Designing a minibinder against phosphohistidine phosphatase SixA

The target is SixA from an Acidobacteriota bacterium: MIELYLMRHGIAADLGEGGVLRDADRPLTLEGRAKLKMAAMGIRQLGLKFNVILTSPLLRARQTAEVIAEVLDLQHKVKIIESLAPGRAFVEGEGKHAEIFLELGAYQFDRALLVGHMPDLSELASYLLTGNRNLNIEFKKGTICAIEVASIPPYGPGLLQWQLTPRQLRLLGKA

The starting binder is: MRDRLSPEDVRRLQEITEAFSREIDRLLERKFADGASRAAVAEAARELFADQRNAIRDFRRRILEER

Predicted structure:
């Protein structure tokens, strides 16, 4: 069985804030980075393990992955995958497979953290559960959703295991 | 491959995961009310995760029997 952990990036600066001109270049805010560090300590305390941390190429997602990786001592496991960028997961690729599954198939893992965006993460979770992208699954910035699948590409029902809010993770980290 | 989960099955699964989230909230409330140690909270959380894994395994088994 394979565990996919879908995580929405942390709190990021808006366009125009601090001179930010492009969406792809929106960085995490200082508050967002601090909250993610505390949430990462919660992840560590729970003993959650990842073989790989895969992230959208957008700055706020990369920075989120880096904060998590630093706390878990997994910096060497962070990889950028293009299909986690907004609108990219379900672009049709080789053999009519969605690009996200082709890219995931290039990695060896049984536990992966995927850092991305809304609504893309909701669409991915919906697809894993139902085979369509129509469910609305809520992700606040910093939320982690755990889904178990039998394989990549998925050939059977994925099952939502749990979802933790960033507040729950931070409080577990303080405990 | 057919639809992975029906809408009714998704609702049942969401109920299981929402219950888990409420148990995590209750654990955290007890920690701050009663001063439970960091180790005790971490162990209790791990037990909740194990219970959740078992609940999802049982849900999966039930879906297979219905199909």
């Amino acid at each position: 069985m394979i565990e996919l952990y879908l995580m929405r990036h942390g709190i990021a600066a808006d366009l125009g804030e601090g001179g930010v001109l492009r969406d792809a270049d929106r960085p995490l805010t200082l508050e967002g980075r601090a909250k993610l560090k505390m949430a990462a300590m919660g992840i560590r305390q729970l003993g959650l393990k990842f073989n790989v941390i895969l992230t959208s190429p957008l700055l706020r997602a990369r920075q989120t992955a880096e904060v998590i990786a630093e706390v878990l001592d997994l910096q060497h496991k962070v990889k950028i995958i293009e299909s986690l960028a907004p609108g990219r997961a379900f672009v049709e690729g080789e053999g009519k497979h969605a690009e996200i599954f082709l890219e995931l198939g290039a990695y060896q893992f049984d536990r992966a953290l995927l850092v991305g965006h809304m609504p893309d993460l909701s669409e991915l979770a919906s697809y894993l559960l139902t085979g369509n992208r129509n469910l609305n699954i809520e992700f606040k910035k910093g939320t982690i959703c755990a889904i178990e699948v039998a394989s990549i590409p998925p050939y059977g029902p994925g099952l939502l295991q749990w979802q933790l809010t960033p507040r729950q993770l931070r409080l577990l980290g303080k405990a | 491959m057919r639809d992975r989960l029906s809408p009714e099955d998704v609702r049942r699964l969401q109920e299981i995961t929402e219950a888990f989230s409420r148990e995590i909230d209750r654990l955290l409330e007890r920690k701050f009310a009663d001063g439970a140690s960091r180790a005790a909270v971490a162990e209790a959380a791990r037990e909740l995760f194990a219970d959740q894994r078992n609940a999802i395994r049982d849900f999966r088994r039930r879906i297979l029997e219905e199909r």

All structures and binding outcomes here are computed predictions, not measurements.

1. Is the R4P candidate predicted to be a stronger or weaker binder than the starting design? Stronger, and it becomes the current lead. In the binder's opening loop, R4 hydrogen-bonds to the backbone of target Y127 and G156, whereas proline simply rests against T130. Binder L5 loses a backbone bond, but M1 now reaches target T130 and G131, and R2 pairs its backbone with target Y155. Proline's rigidity may help position these neighbours.

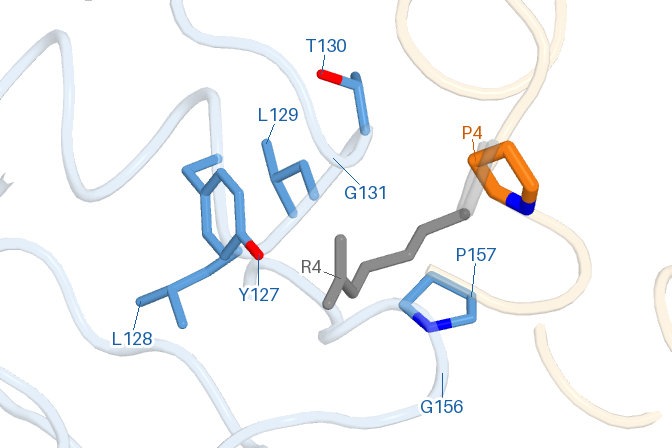
R4P, with the old side chain gray, the new one orange and target residues, including Y127, T130 and G156, blue. Each close-up shows one of several predicted models, with close polar atoms joined by dashes; the text counts only contacts that most of the models share.

2. Tighter or looser binding after Q14R? Far looser, in the prediction, so the current lead stays. Q14, in the binder's first helix, has no lasting target contact, and the candidate cannot be placed reliably on the target. The contacts do not explain the drop.

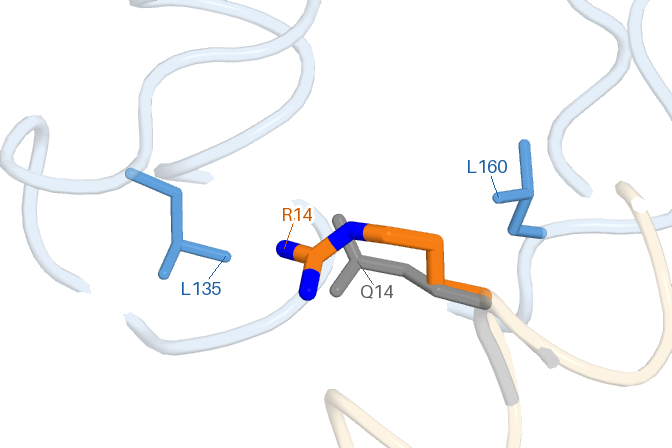
Q14R laid onto the earlier design's pose, near target L135 and L160.

3. Does predicted binding rise after R2Q/L5A/A42Y? No, it falls steeply, leaving no trustworthy pose. In the current lead, R2 bonds to target Y155, L5 nestles against target L129, P157 and L159, and A42 in the second helix meets target Q45. Shrinking leucine to alanine plausibly removes useful hydrophobic surface, though any of these replacements could be responsible.

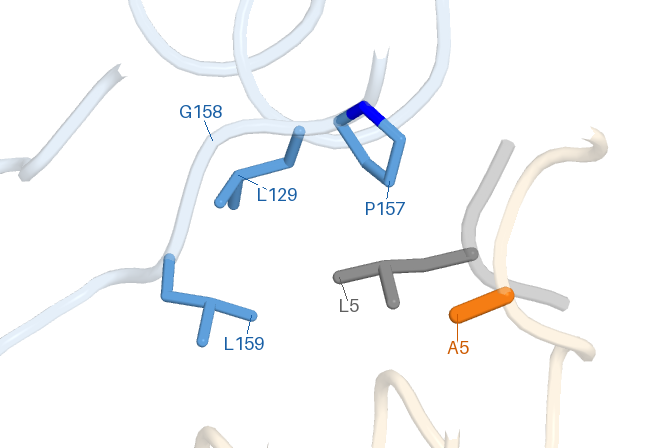
L5A laid onto the earlier design's pose, near target L129, P157 and L159.

4. With S21G/L28V, is binding tightened or loosened? Greatly loosened, by the look of the prediction, which finds no convincing arrangement. On the current lead's first helix, S21 hydrogen-bonds to target Q168, and L28 lies against Q168, L171 and L172. Glycine has no hydroxyl, valine has less reach than leucine, and neither favors a helix, so either could hurt.

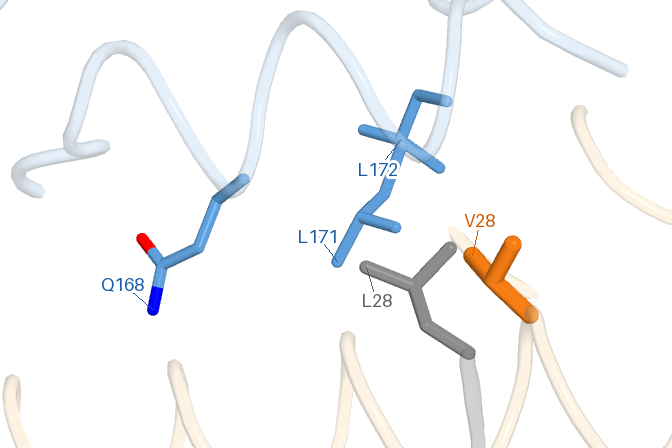
L28V beside target Q168, L171 and L172.

5. Which is expected to bind more strongly, L5I/T17I or the current lead? The current lead. Binder I5 touches only target T130, giving up leucine's contacts with L129, P157 and L159. In the first helix, I17 keeps target L160 but loses W162, and the bond from binder R2 to target Y155 also goes. Shape seems to matter as well as hydrophobicity.

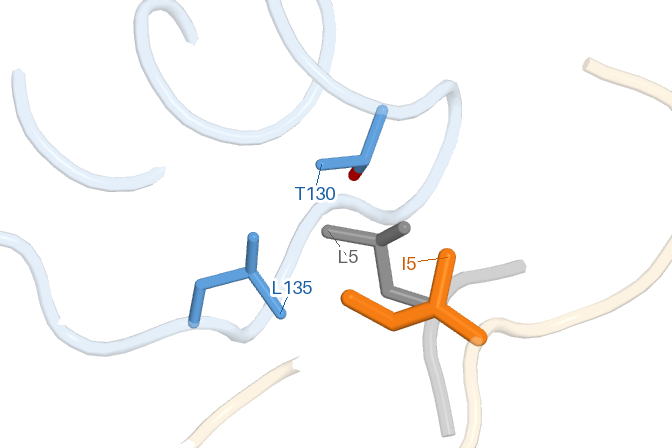
L5I near target T130 and L135, with the old binder laid onto the new pose.

6. Is R2F/L5F/V41T a stronger or weaker binder than the current lead? Stronger, as modelled, and all three replacements carry forward. The pose shifts, and binder F2 spreads across target T130, G131 and P154 through P157. Binder F5 meets target T130 and P157 while its backbone bonds to T130 and N132. In the second helix, T41 only grazes target L172, where valine contacted A175. Flat rings plausibly suit these proline- and glycine-rich loops, although no replacement is tested alone.

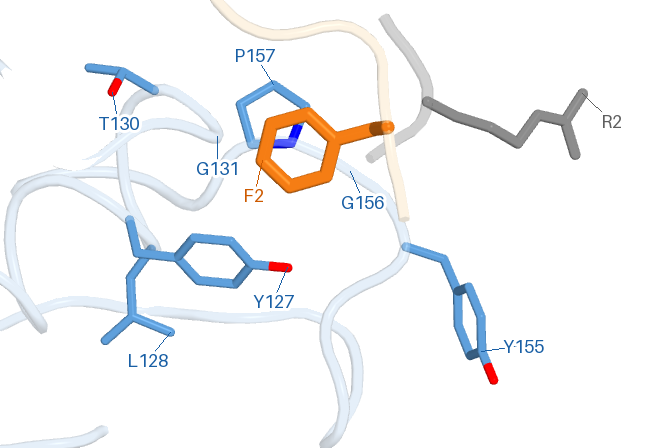
R2F among target T130, G131, Y155, G156 and P157.

7. Tighter or looser binding after F2Y? Looser, according to the prediction, so phenylalanine stays. Tyrosine adds a hydrogen bond to the backbone of target G131 but loses contact with P154. The new bond may not repay the cost of stripping water from the hydroxyl.

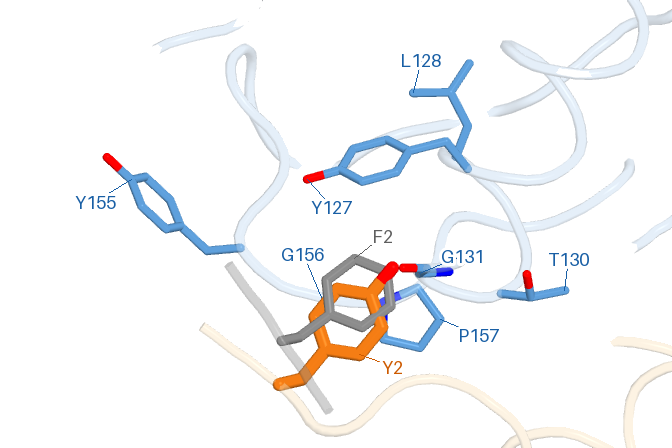
F2Y among target T130, G131, Y155 and P157.

8. Does computed binding rise after I24D/D25Q/R38Y? No, it falls a long way. In the binder's first helix, I24 sits against target L164 and Q168, while aspartate holds no stable contact. Q25 keeps a bond to target Q168 and adds one to the Q163 backbone. In the second helix, Y38 bonds to target Q45 but loses arginine's contact with K174. Putting a charge on a hydrophobic face is a likely cause, though not an isolated one.

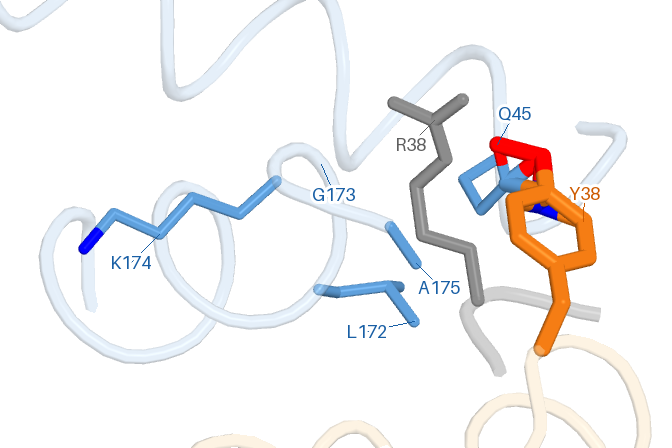
R38Y beside target Q45, K174 and A175.

9. With D25T, is binding tightened or loosened? Loosened, the prediction suggests. Threonine keeps the hydrogen bond to target Q168, and binder E29 even gains a salt bridge with target R167, so the contacts do not account for the decline. Threonine branches close to the backbone, which may suit the helix poorly.

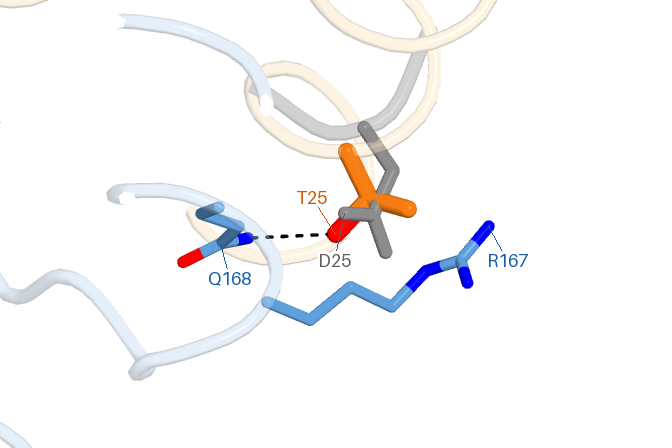
D25T beside target R167 and Q168.

10. Which binds more strongly in the prediction, V10T/Q14R or the current lead? The candidate, which takes over as the current lead. In the first helix, T10 keeps target L135 and trades contact with T130 for a hydrogen bond to N132. Binder Q14 by now bonds to the backbone of target N136, and arginine extends that bonding to L135. Q14R fared very poorly in candidate 2, so its effect may depend on the shifted pose or on T10.

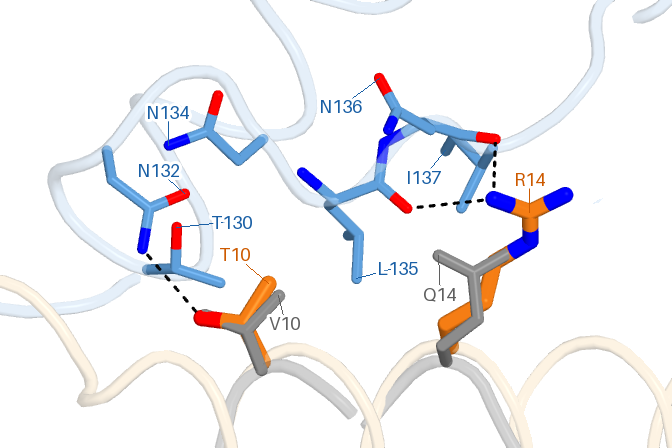
V10T/Q14R near target T130, N132, L135 and N136.

11. Is M1K a stronger or weaker binder than the current lead? Neither: it is predicted to be about on par, and M1 stays. At the binder's tip, both side chains merely brush target Y127, P154 and Y155, so there is probably little to gain or lose.

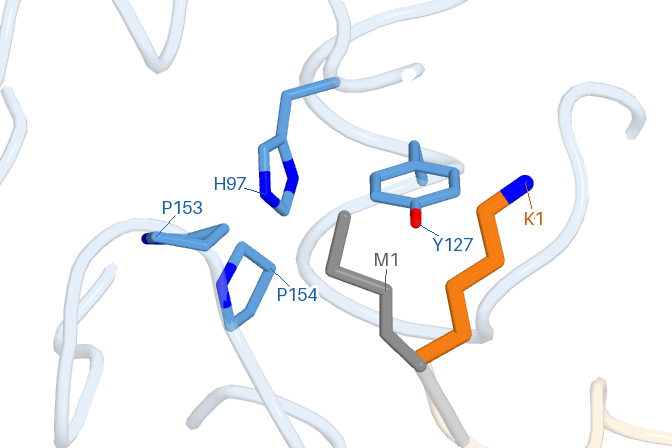
M1K near target H97, Y127, P153 and P154.

12. Tighter or looser predicted binding after D25S? Neither, really, and D25 is kept. Serine preserves the hydrogen bond to target Q168, suggesting that the negative charge is dispensable. Threonine makes that bond too yet does worse, which is consistent with a cost for branching.

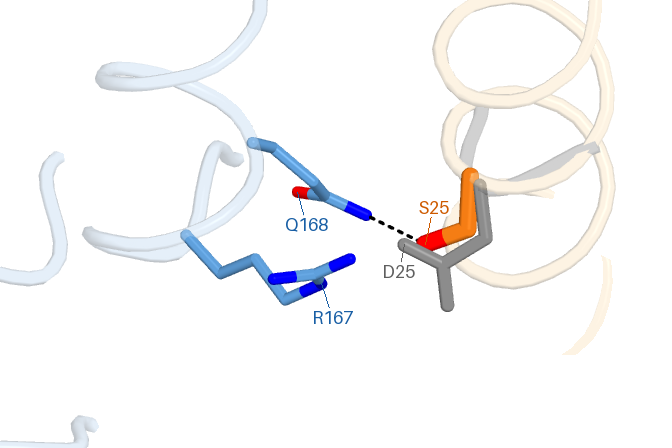
D25S beside target R167 and Q168.

13. Does modelled binding rise after F5K/L28M/A39R? No, it drops sharply. Binder K5 loses phenylalanine's hold on target T130, N132 and P157, the pose shifts, and binder F2 parts from target G131, P154 and Y155. M28 keeps target L171 and L172 but loses Q168, while R39 in the second helix, like alanine, hardly reaches target Q45. The loop losses point toward F5K without proving it.

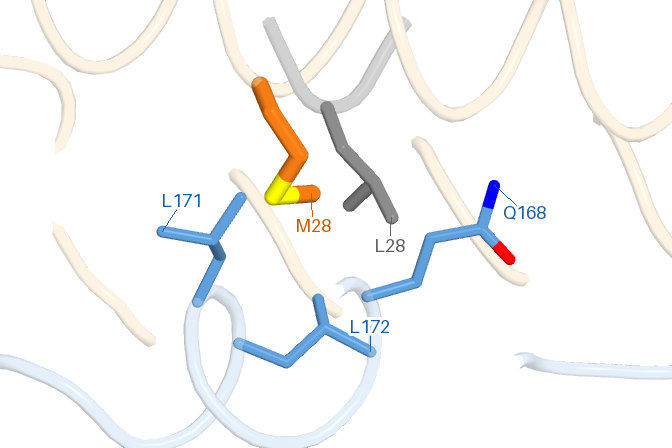
L28M beside target Q168, L171 and L172.

14. With P4L/T17W/A42Y, is binding tightened or loosened? Loosened, going by the prediction. Binder W17 reaches beyond target L160 to L129, L135, I137, C145 and Q163, and Y42 adds a bond to the backbone of target L46. However, L4 meets target P157 instead of G131 and N132, and binder F5 loses its backbone bonds. The unsettled loop may outweigh the helices' new contacts.

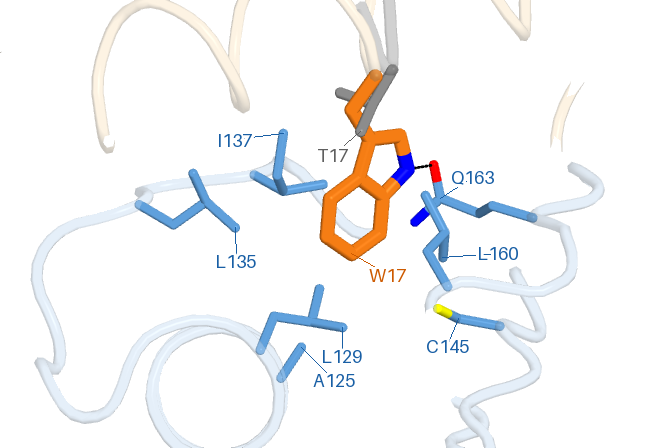
T17W among target L129, L135, I137, C145, L160 and Q163.

15. Which is expected to bind more strongly, F2K/R38Q/I56V or the current lead? The current lead. Binder K2 only skims target T130 and G131, and binder F5 again loses its backbone bonds. In the second helix, Q38 retains arginine's partners, and V56, like isoleucine, touches target L159 and L160. Losing the broad F2 ring is the likeliest explanation, though the effects are not separated.

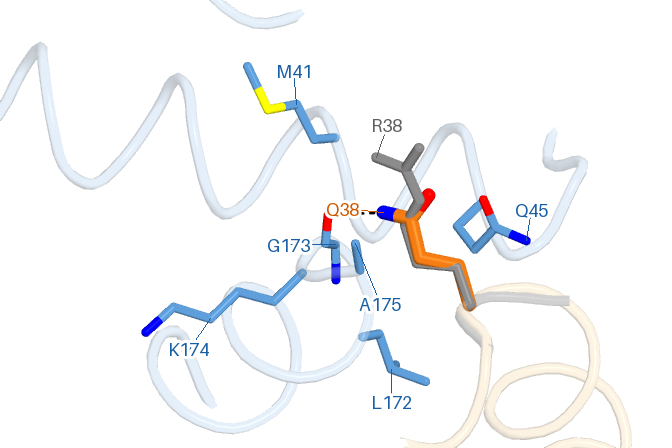
R38Q beside target Q45, G173, K174 and A175.

The best design overall is candidate 10, which carries R2F/P4 in its loop as part of the full set R2F/R4P/L5F/V10T/Q14R/V41T. It has a confidently modelled interface and is predicted to bind far better than the start: MFDPFSPEDTRRLREITEAFSREIDRLLERKFADGASRAATAEAARELFADQRNAIRDFRRRILEER

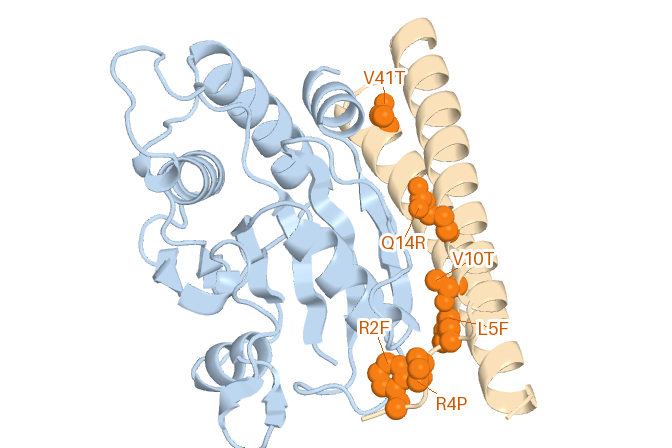
The final complex, with the target pale blue, the binder pale orange and side chains that differ from the start as orange spheres.

Against this target, the predictions favor a binder loop with phenylalanines at 2 and 5 and proline at 4, covering target T130 through N132 and P154 through P157. With that loop in place, they favor T10 and R14 together, hydrogen-bonding to target N132, L135 and N136. Further along, the favored binder offers small polar residues at 21 and 25 to target Q168, and hydrophobic I24 and L28 to target L164, L171 and L172. Its second helix sets F49, never varied here, against target L46, W162 and L164, and I56 against target L159 and L160.

The predictions tolerate lysine at binder position 1 and serine at 25, but disfavor tyrosine at 2 and threonine at 25. Combined replacements also argue against charges at 2, 5 or 24, against trimming 21 and 28 together, and against gaining contacts elsewhere at the expense of the opening loop.